Student: What surface does this minibinder cover on its target, an SRPBCC family protein from Halobacteriales?
Target sequence: MAPFPVLLANRARLTQGVVHEAVHDWLSGHGGFHDVRYAPSKLRREQVHAEVEPEVALDIDPELPSARLEVQFEFPENASRDYYRIQWVVPDRNYSVGWHQHDHRDDLGECHLQLDYGDEVIDVRPADFLDAHPLNVLETRLAQLPEILDGISRTEESPPRFDR
Starting binder sequence: MELKLKLNLKKISDDDKEDAEFVKQFVEYVNKETKSPNFPPYQIDLLFYIMIDYFKKKGNDYFYDVIKELYAEFKKVYPYSRQ

Modelled complex:
Amino acid sequence: MAPFPVLLANRARLTQGVVHEAVHDWLSGHGGFHDVRYAPSKLRREQVHAEVEPEVALDIDPELPSARLEVQFEFPENASRDYYRIQWVVPDRNYSVGWHQHDHRDDLGECHLQLDYGDEVIDVRPADFLDAHPLNVLETRLAQLPEILDGISRTEESPPRFDR
Amino acid sequence: MELKLKLNLKKISDDDKEDAEFVKQFVEYVNKETKSPNFPPYQIDLLFYIMIDYFKKKGNDYFYDVIKELYAEFKKVYPYSRQ
């Protein structure tokens, strides 16, 4: 039983589930992503995670370290905009970089690119908000990643920095 | 051109009454939203995915096909690139 007013009252959660299923299927069918999984579980589908072979997934230099892609979309019930986080995690170098709009900080604007080292925010840059279908957002951000990653310092002995 | 989805249901069994009302309410919602000045076509597109997924997982081929036909009509007016 799923009367439509109940669907609308649960729109945020139901949309997130359907979108993350579409993301999961897209990544599973795209070369260079493996071990594509829901987090925290198949029932909760709050994020989609994938292990990445950067050279295959992004068609770039094979010297990049292994990475994990973390994808989360949110559809707040009374918001005019979708929220998202698309995060590239490099565990061996203890950093991550990604686009996101955090839902408890209205003062951060619509979207930003954020570089984290461990638990610390190292740098933040403004980014355009992509007001499009979530799969179009994902494809666009993946296409932008090679330039972003090329602009991050690679020294193992210091926290990474945007050097462009 | 203004979209107006039409719902032509066959005779509905007692077991399908709630789902038929669900689909009717969905169609009324879409027709109302397409007249709004702030109409968000991609969000309606995502609602079609929810409806398709619901009937696919429930195994109701009749309503699955109904929703897919309505989605095809929606996309003729509001094409939205997906996959």
């Amino acid at each position: 039983m799923a009367p439509f007013p109940v669907l609308l009252a649960n729109r945020a959660r139901l949309t997130q589930g359907v979108v993350h299923e579409a993301v999961h299927d897209w990544l599973s069918g795209h070369g260079g992503f493996h071990d594509v999984r829901y987090a925290p579980s198949k029932l909760r589908r709050e994020q989609v995670h994938a292990e990445v072979e950067p050279e295959v997934a992004l068609d770039i230099d094979p010297e990049l370290p292994s990475a994990r892609l973390e994808v989360q979309f949110e559809f707040p019930e009374n918001a005019s905009r979708d929220y998202y986080r698309i995060q590239w995690v490099v565990p061996d170098r203890n950093y991550s970089v990604g686009w996101h709009q955090h839902d408890h900080r209205d003062d951060l604007g619509e979207c930003h690119l954020q570089l984290d080292y461990g638990d610390e925010v190292i740098d933040v840059r403004p980014a355009d908000f992509l007001d499009a279908h979530p799969l179009n957002v994902l494809e666009t951000r993946l296409a932008q990643l090679p330039e972003i990653l090329d602009g991050i310092s690679r020294t193992e002995e210091s926290p990474p920095r945007f050097d462009r | 051109m203004e979209l107006k989805l039409k719902l032509n249901l066959k005779k509905i069994s007692d077991d399908d009454k709630e789902d038929a009302e669900f689909v009717k309410q969905f169609v009324e919602y879409v027709n109302k939203e397409t007249k709004s000045p702030n109409f968000p076509p991609y969000q309606i597109d995502l609602l079609f995915y929810i409806m398709i997924d619901y009937f696919k997982k429930k195994g109701n081929d009749y309503f699955y096909d109904v929703i897919k036909e309505l989605y095809a009509e929606f996309k003729k007016v509001y094409p939205y690139s997906r996959q």

Tutor: It covers a largely hydrophobic helical stretch, including target F4, L7, L14 and V18, and a more polar patch around target D82, D131 and H133. Binder helix 1 lies against F4, while helix 2 spans both areas. Every structure and outcome here is a computed prediction, with no laboratory measurement behind it.

Student: What does the binder mutation F26V do?

Tutor: It is predicted to be neutral, so the starting design remains the current lead. Valine in helix 1 still touches target F4, suggesting that this contact can do without an aromatic ring.

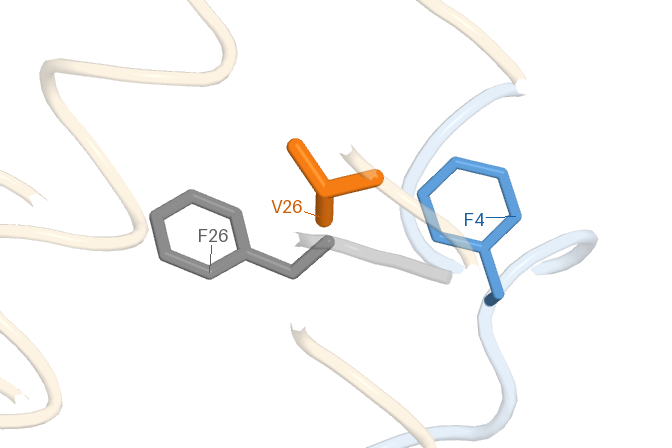
F26V beside target F4, with the old side chain in gray, the new one in orange and target residues in blue. Only one of the repeated predictions is pictured each time, with dashes for its possible hydrogen bonds; only those that persist from model to model count as bonds in the text.

Student: And D53Q, in helix 2?

Tutor: That mutant comes out behind in the prediction. Binder D53 sits near target E21, so removing its negative charge might seem helpful, yet the mutant has no reliably modelled binding position. The contacts don't explain why.

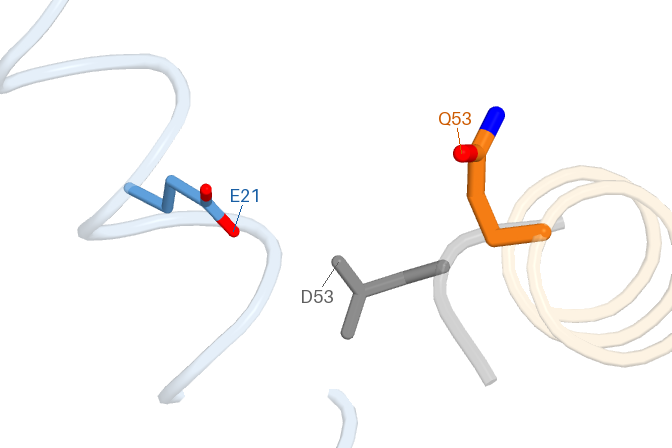
D53Q with target E21.

Student: What about I50V?

Tutor: It is computed to be favorable and becomes the current lead. Isoleucine in helix 2 touches target L7, L14, T15 and V18; valine, one carbon smaller, keeps all but T15. The backbone of binder Y80 also gains a hydrogen bond to target N136. Perhaps the smaller side chain lets the helix settle more comfortably.

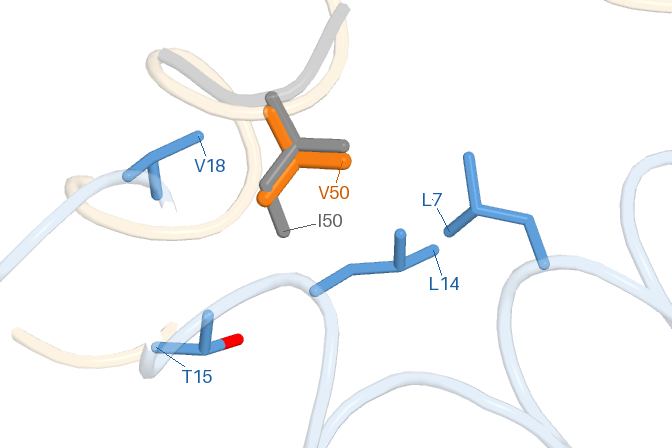
I50V among target L7, L14, T15 and V18.

Student: How do F26I and Y42L fare together?

Tutor: The pair is expected to hurt. Isoleucine keeps the contact with target F4. Binder Y42, however, hydrogen-bonds to target D82 and D131 and rests against A132 and H133, whereas leucine has no hydroxyl and only grazes them. That loss is a plausible cause, though neither mutation is tested alone.

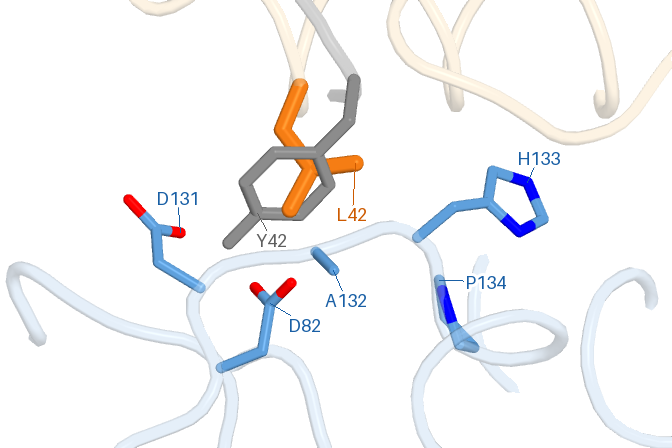
Y42L with target D82, D131, A132, H133 and P134.

Student: Suppose we combine F26H and L47V?

Tutor: This is predicted to be strongly deleterious. Binder F26 and L47 both lie against target F4 in the current lead, and the mutant cannot be placed with confidence. A more polar ring and a shorter side chain may leave F4 poorly covered, but their effects can't be separated.

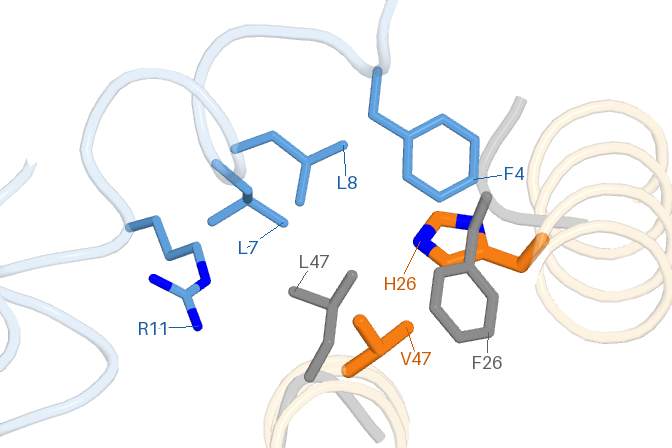
F26H and L47V with target F4, L7, L8 and R11.

Student: What happens with V50M plus Y80S?

Tutor: They come out far behind in the prediction, with no dependable arrangement of the complex. Methionine may crowd the spot where valine meets target L7, L14 and V18. Serine removes a large ring from the binder loop whose backbone bonds to target N136. Either could be responsible.

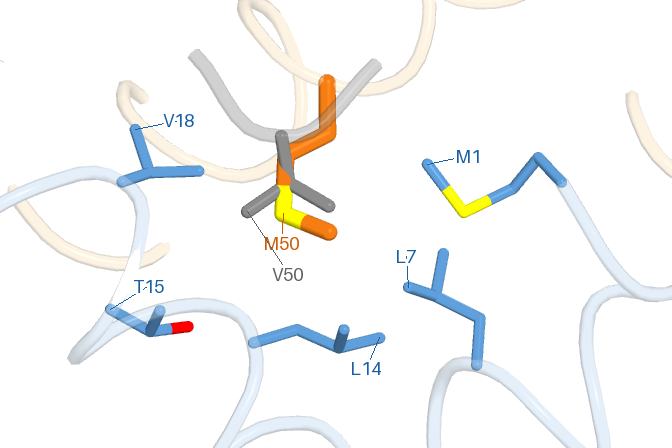
V50M with target M1, L7, L14, T15 and V18.

Student: And Y29R?

Tutor: It is computed to be highly unfavorable, and the binder's placement becomes uncertain. In helix 1, Y29 leans on target F4 and L8 and hydrogen-bonds to target R11. Arginine probably covers those nonpolar residues less well, and it would bring a positive charge near R11.

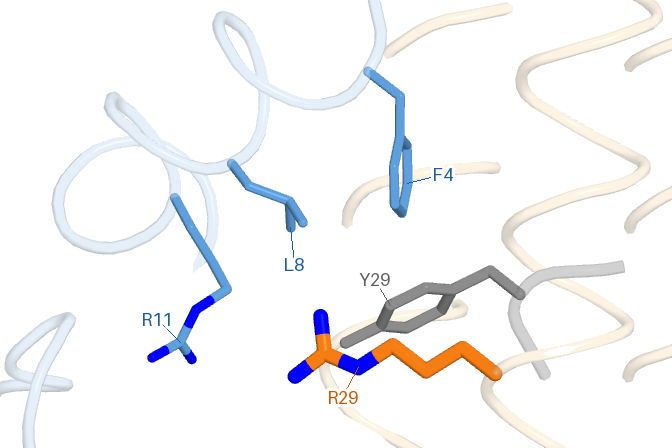
Y29R with target F4, L8 and R11.

Student: How about Q25Y, one turn earlier?

Tutor: Expect it to hurt badly, according to the prediction. Binder Q25 rests against target F4, while the tyrosine mutant yields no trustworthy docked structure. The rigid ring may be too bulky there.

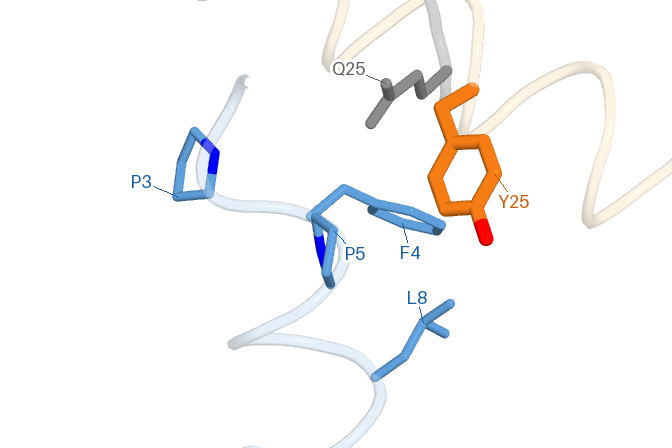
Q25Y with target P3, F4, P5 and L8.

Student: What do F22M and D53S do together?

Tutor: They are predicted to be neutral and are not kept. In helix 1, methionine preserves the phenylalanine's contacts with target A2, P3 and F4 but loses L7. Serine removes the negative charge near target E21, yet hardly reaches target V18, which the aspartate touches. Gains and losses may cancel, or both mutations may matter little.

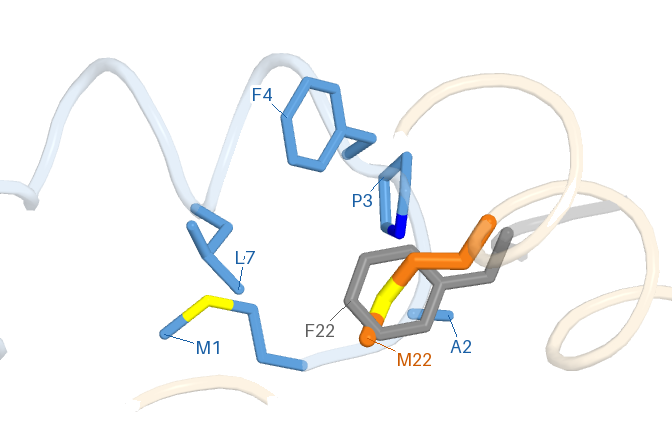
F22M with target M1, A2, P3, F4 and L7.

Student: What about F39K and P40K, in the loop before helix 2?

Tutor: This mutant comes out ahead in the prediction and takes over as the current lead. Neither original residue holds a steady contact with the target, and nor does the new K39. Binder K40, though, lies against target D131 and forms a salt bridge with it. That charge pairing is the likeliest explanation, although a contribution from F39K can't be excluded.

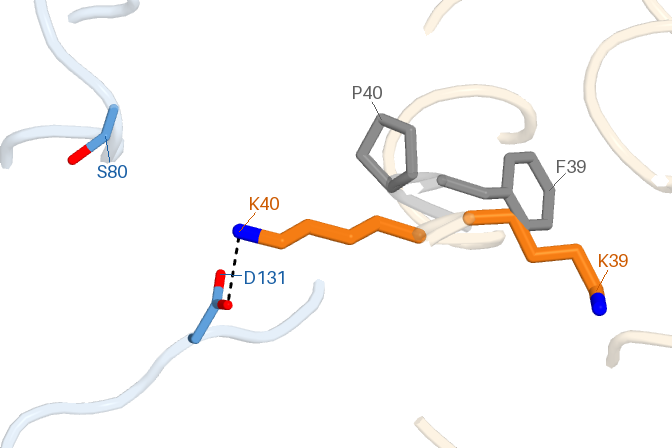
P40K and F39K with target S80 and D131.

Student: And F22W combined with Y29R?

Tutor: The combination is predicted to be severely deleterious, leaving no credible bound position. Binder F22 normally touches target P3, F4 and L7, and Y29 meets F4, L8 and R11. Since Y29R alone is already very unfavorable in the prediction, this says little about tryptophan.

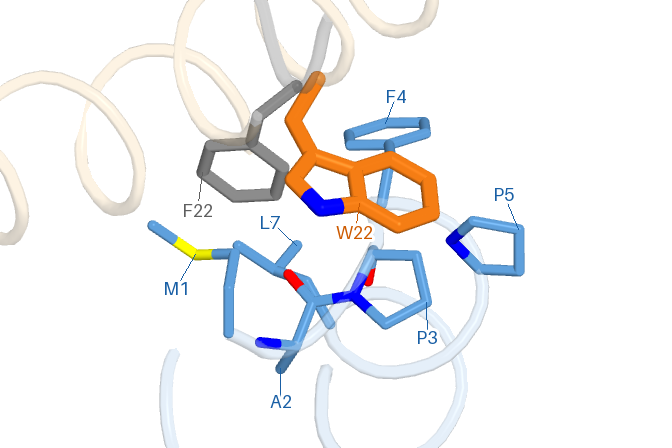
F22W, laid onto the earlier design's pose, with target M1, A2, P3, F4, P5 and L7.

Student: What does E18D do?

Tutor: It is expected to make little difference and is set aside. Binder E18, in helix 1, only brushes target M1, and the shorter aspartate makes no lasting contact. There seems to be little to lose at this edge.

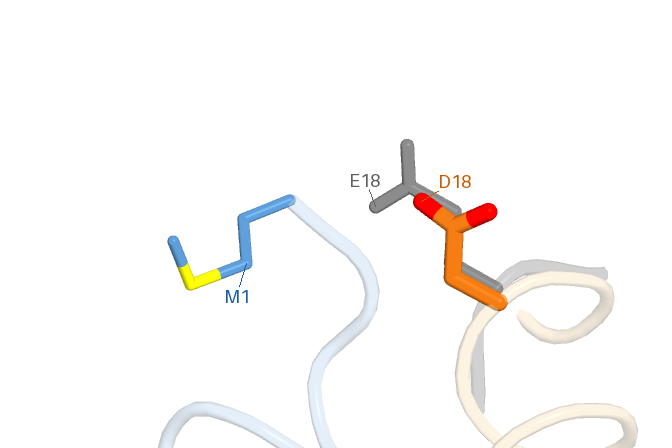
E18D near target M1.

Student: How does Y49M fare?

Tutor: It is predicted to be beneficial, and joins the current lead. Tyrosine in helix 2 touches target V18 and A22; methionine keeps only V18. Meanwhile, binder Q83 gains a backbone-to-backbone hydrogen bond with target H133. A flexible nonpolar side chain may allow a better overall fit, though the local contacts alone don't account for the gain.

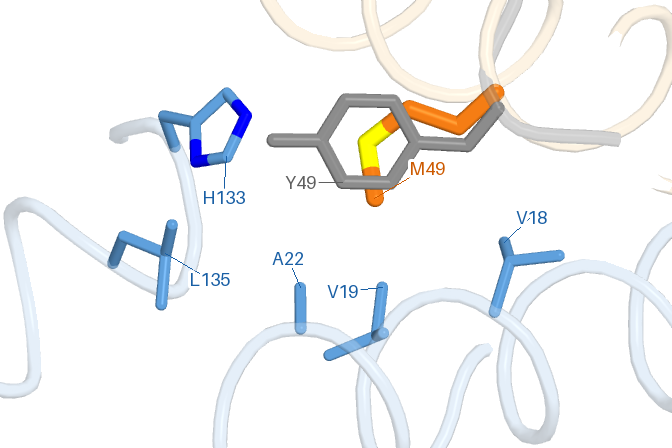
Y49M with target V18, V19, A22, H133 and L135.

Student: What about Q25I?

Tutor: It is computed to be unfavorable. Isoleucine loses the glutamine's contact with target F4. Binder F26 and Y29 also let go of F4, and Y29 loses its hydrogen bond to target R11. Binder Y54 picks up target P3 and L7, apparently without making up the difference.

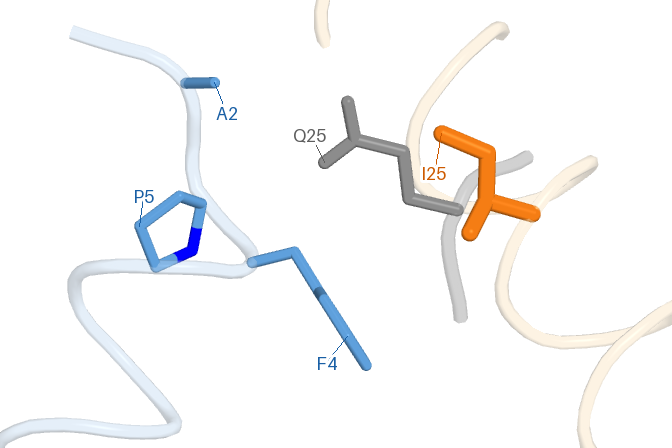
Q25I with target A2, F4 and P5.

Student: And K40R?

Tutor: The prediction puts it level with the current lead, so lysine stays. Arginine keeps the contact and salt bridge with target D131 and adds a hydrogen bond to the backbone of target S80. The shared positive charge appears to matter more than the extra bond.

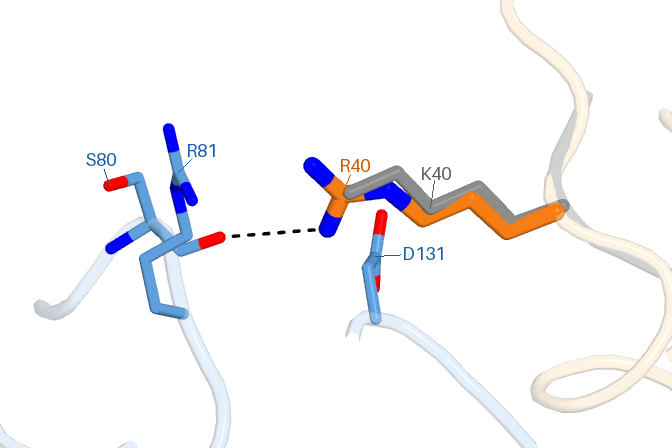
K40R with target S80, R81 and D131.

Student: What happens with Q25V?

Tutor: It comes out behind in the prediction. As with isoleucine, binder positions 25, 26 and 29 all lose target F4, and the bond to target R11 disappears. Both replacements branch close to the backbone, and tyrosine is bulky, so glutamine's slim, flexible shape may be what suits this spot.

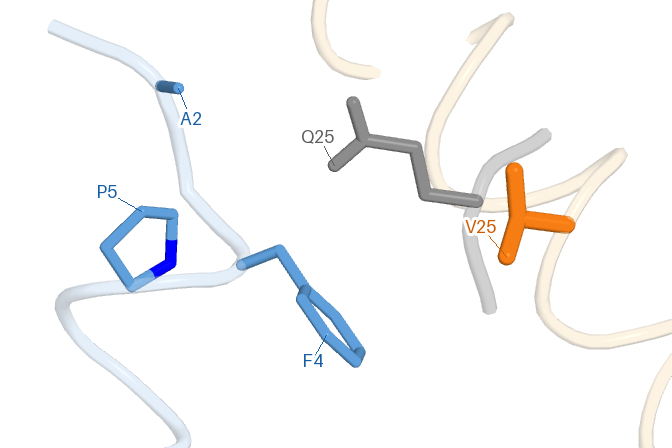
Q25V with target A2, F4 and P5.

Student: How about V50W?

Tutor: It is expected to hurt greatly, and no convincing complex emerges. Tryptophan is probably too large for the space valine fills between target L7, L14 and V18, consistent with the predicted advantage of valine over isoleucine.

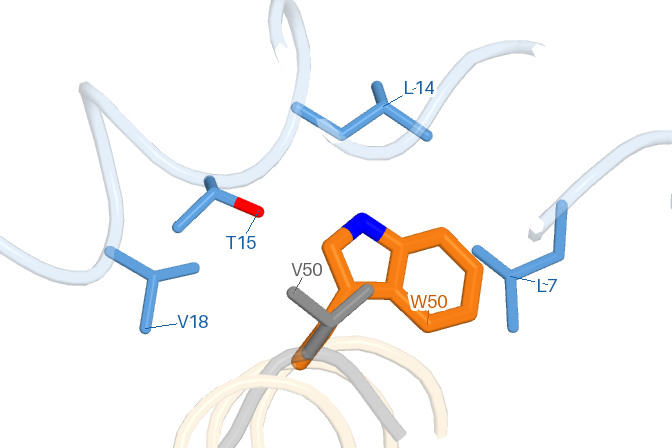
V50W among target L7, L14, T15 and V18.

Student: Which design is best overall?

Tutor: The one carrying I50V, F39K, P40K and Y49M. It comes out far ahead of the start in the prediction, with a confidently modelled interface.
Final binder sequence: MELKLKLNLKKISDDDKEDAEFVKQFVEYVNKETKSPNKKPYQIDLLFMVMIDYFKKKGNDYFYDVIKELYAEFKKVYPYSRQ

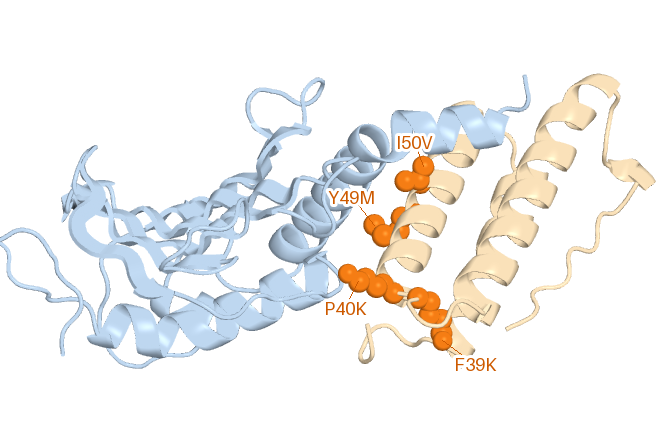
The whole final complex, with the target in pale blue, the binder in pale orange and side chains that differ from the start as orange spheres.

Student: So what does this target want from a binder?

Tutor: The predictions favor close nonpolar packing with little excess bulk. Binder F22, Q25, F26, Y29 and L47 surround target F4, with Y29 also bonding to target R11. Glutamine at 25 and tyrosine at 29 are worth keeping, while 26 tolerates valine. Along helix 2, the predictions prefer a small valine at 50 against target L7, L14 and V18, and methionine over tyrosine at 49. Binder L46, never varied, links target T15 and V19 to H133 and P134.

At the polar patch, they favor lysine or arginine at binder position 40 to pair with target D131, and probably tyrosine at 42 to hydrogen-bond with target D82 and D131. Binder D45, Y80 and Q83 add hydrogen bonds around target H133 to N136.

They argue against tryptophan at binder position 50, arginine at 29, and tyrosine, isoleucine or valine at 25. Glutamine at 53 is also disfavored, so removing an apparent charge repulsion does not guarantee a predicted gain.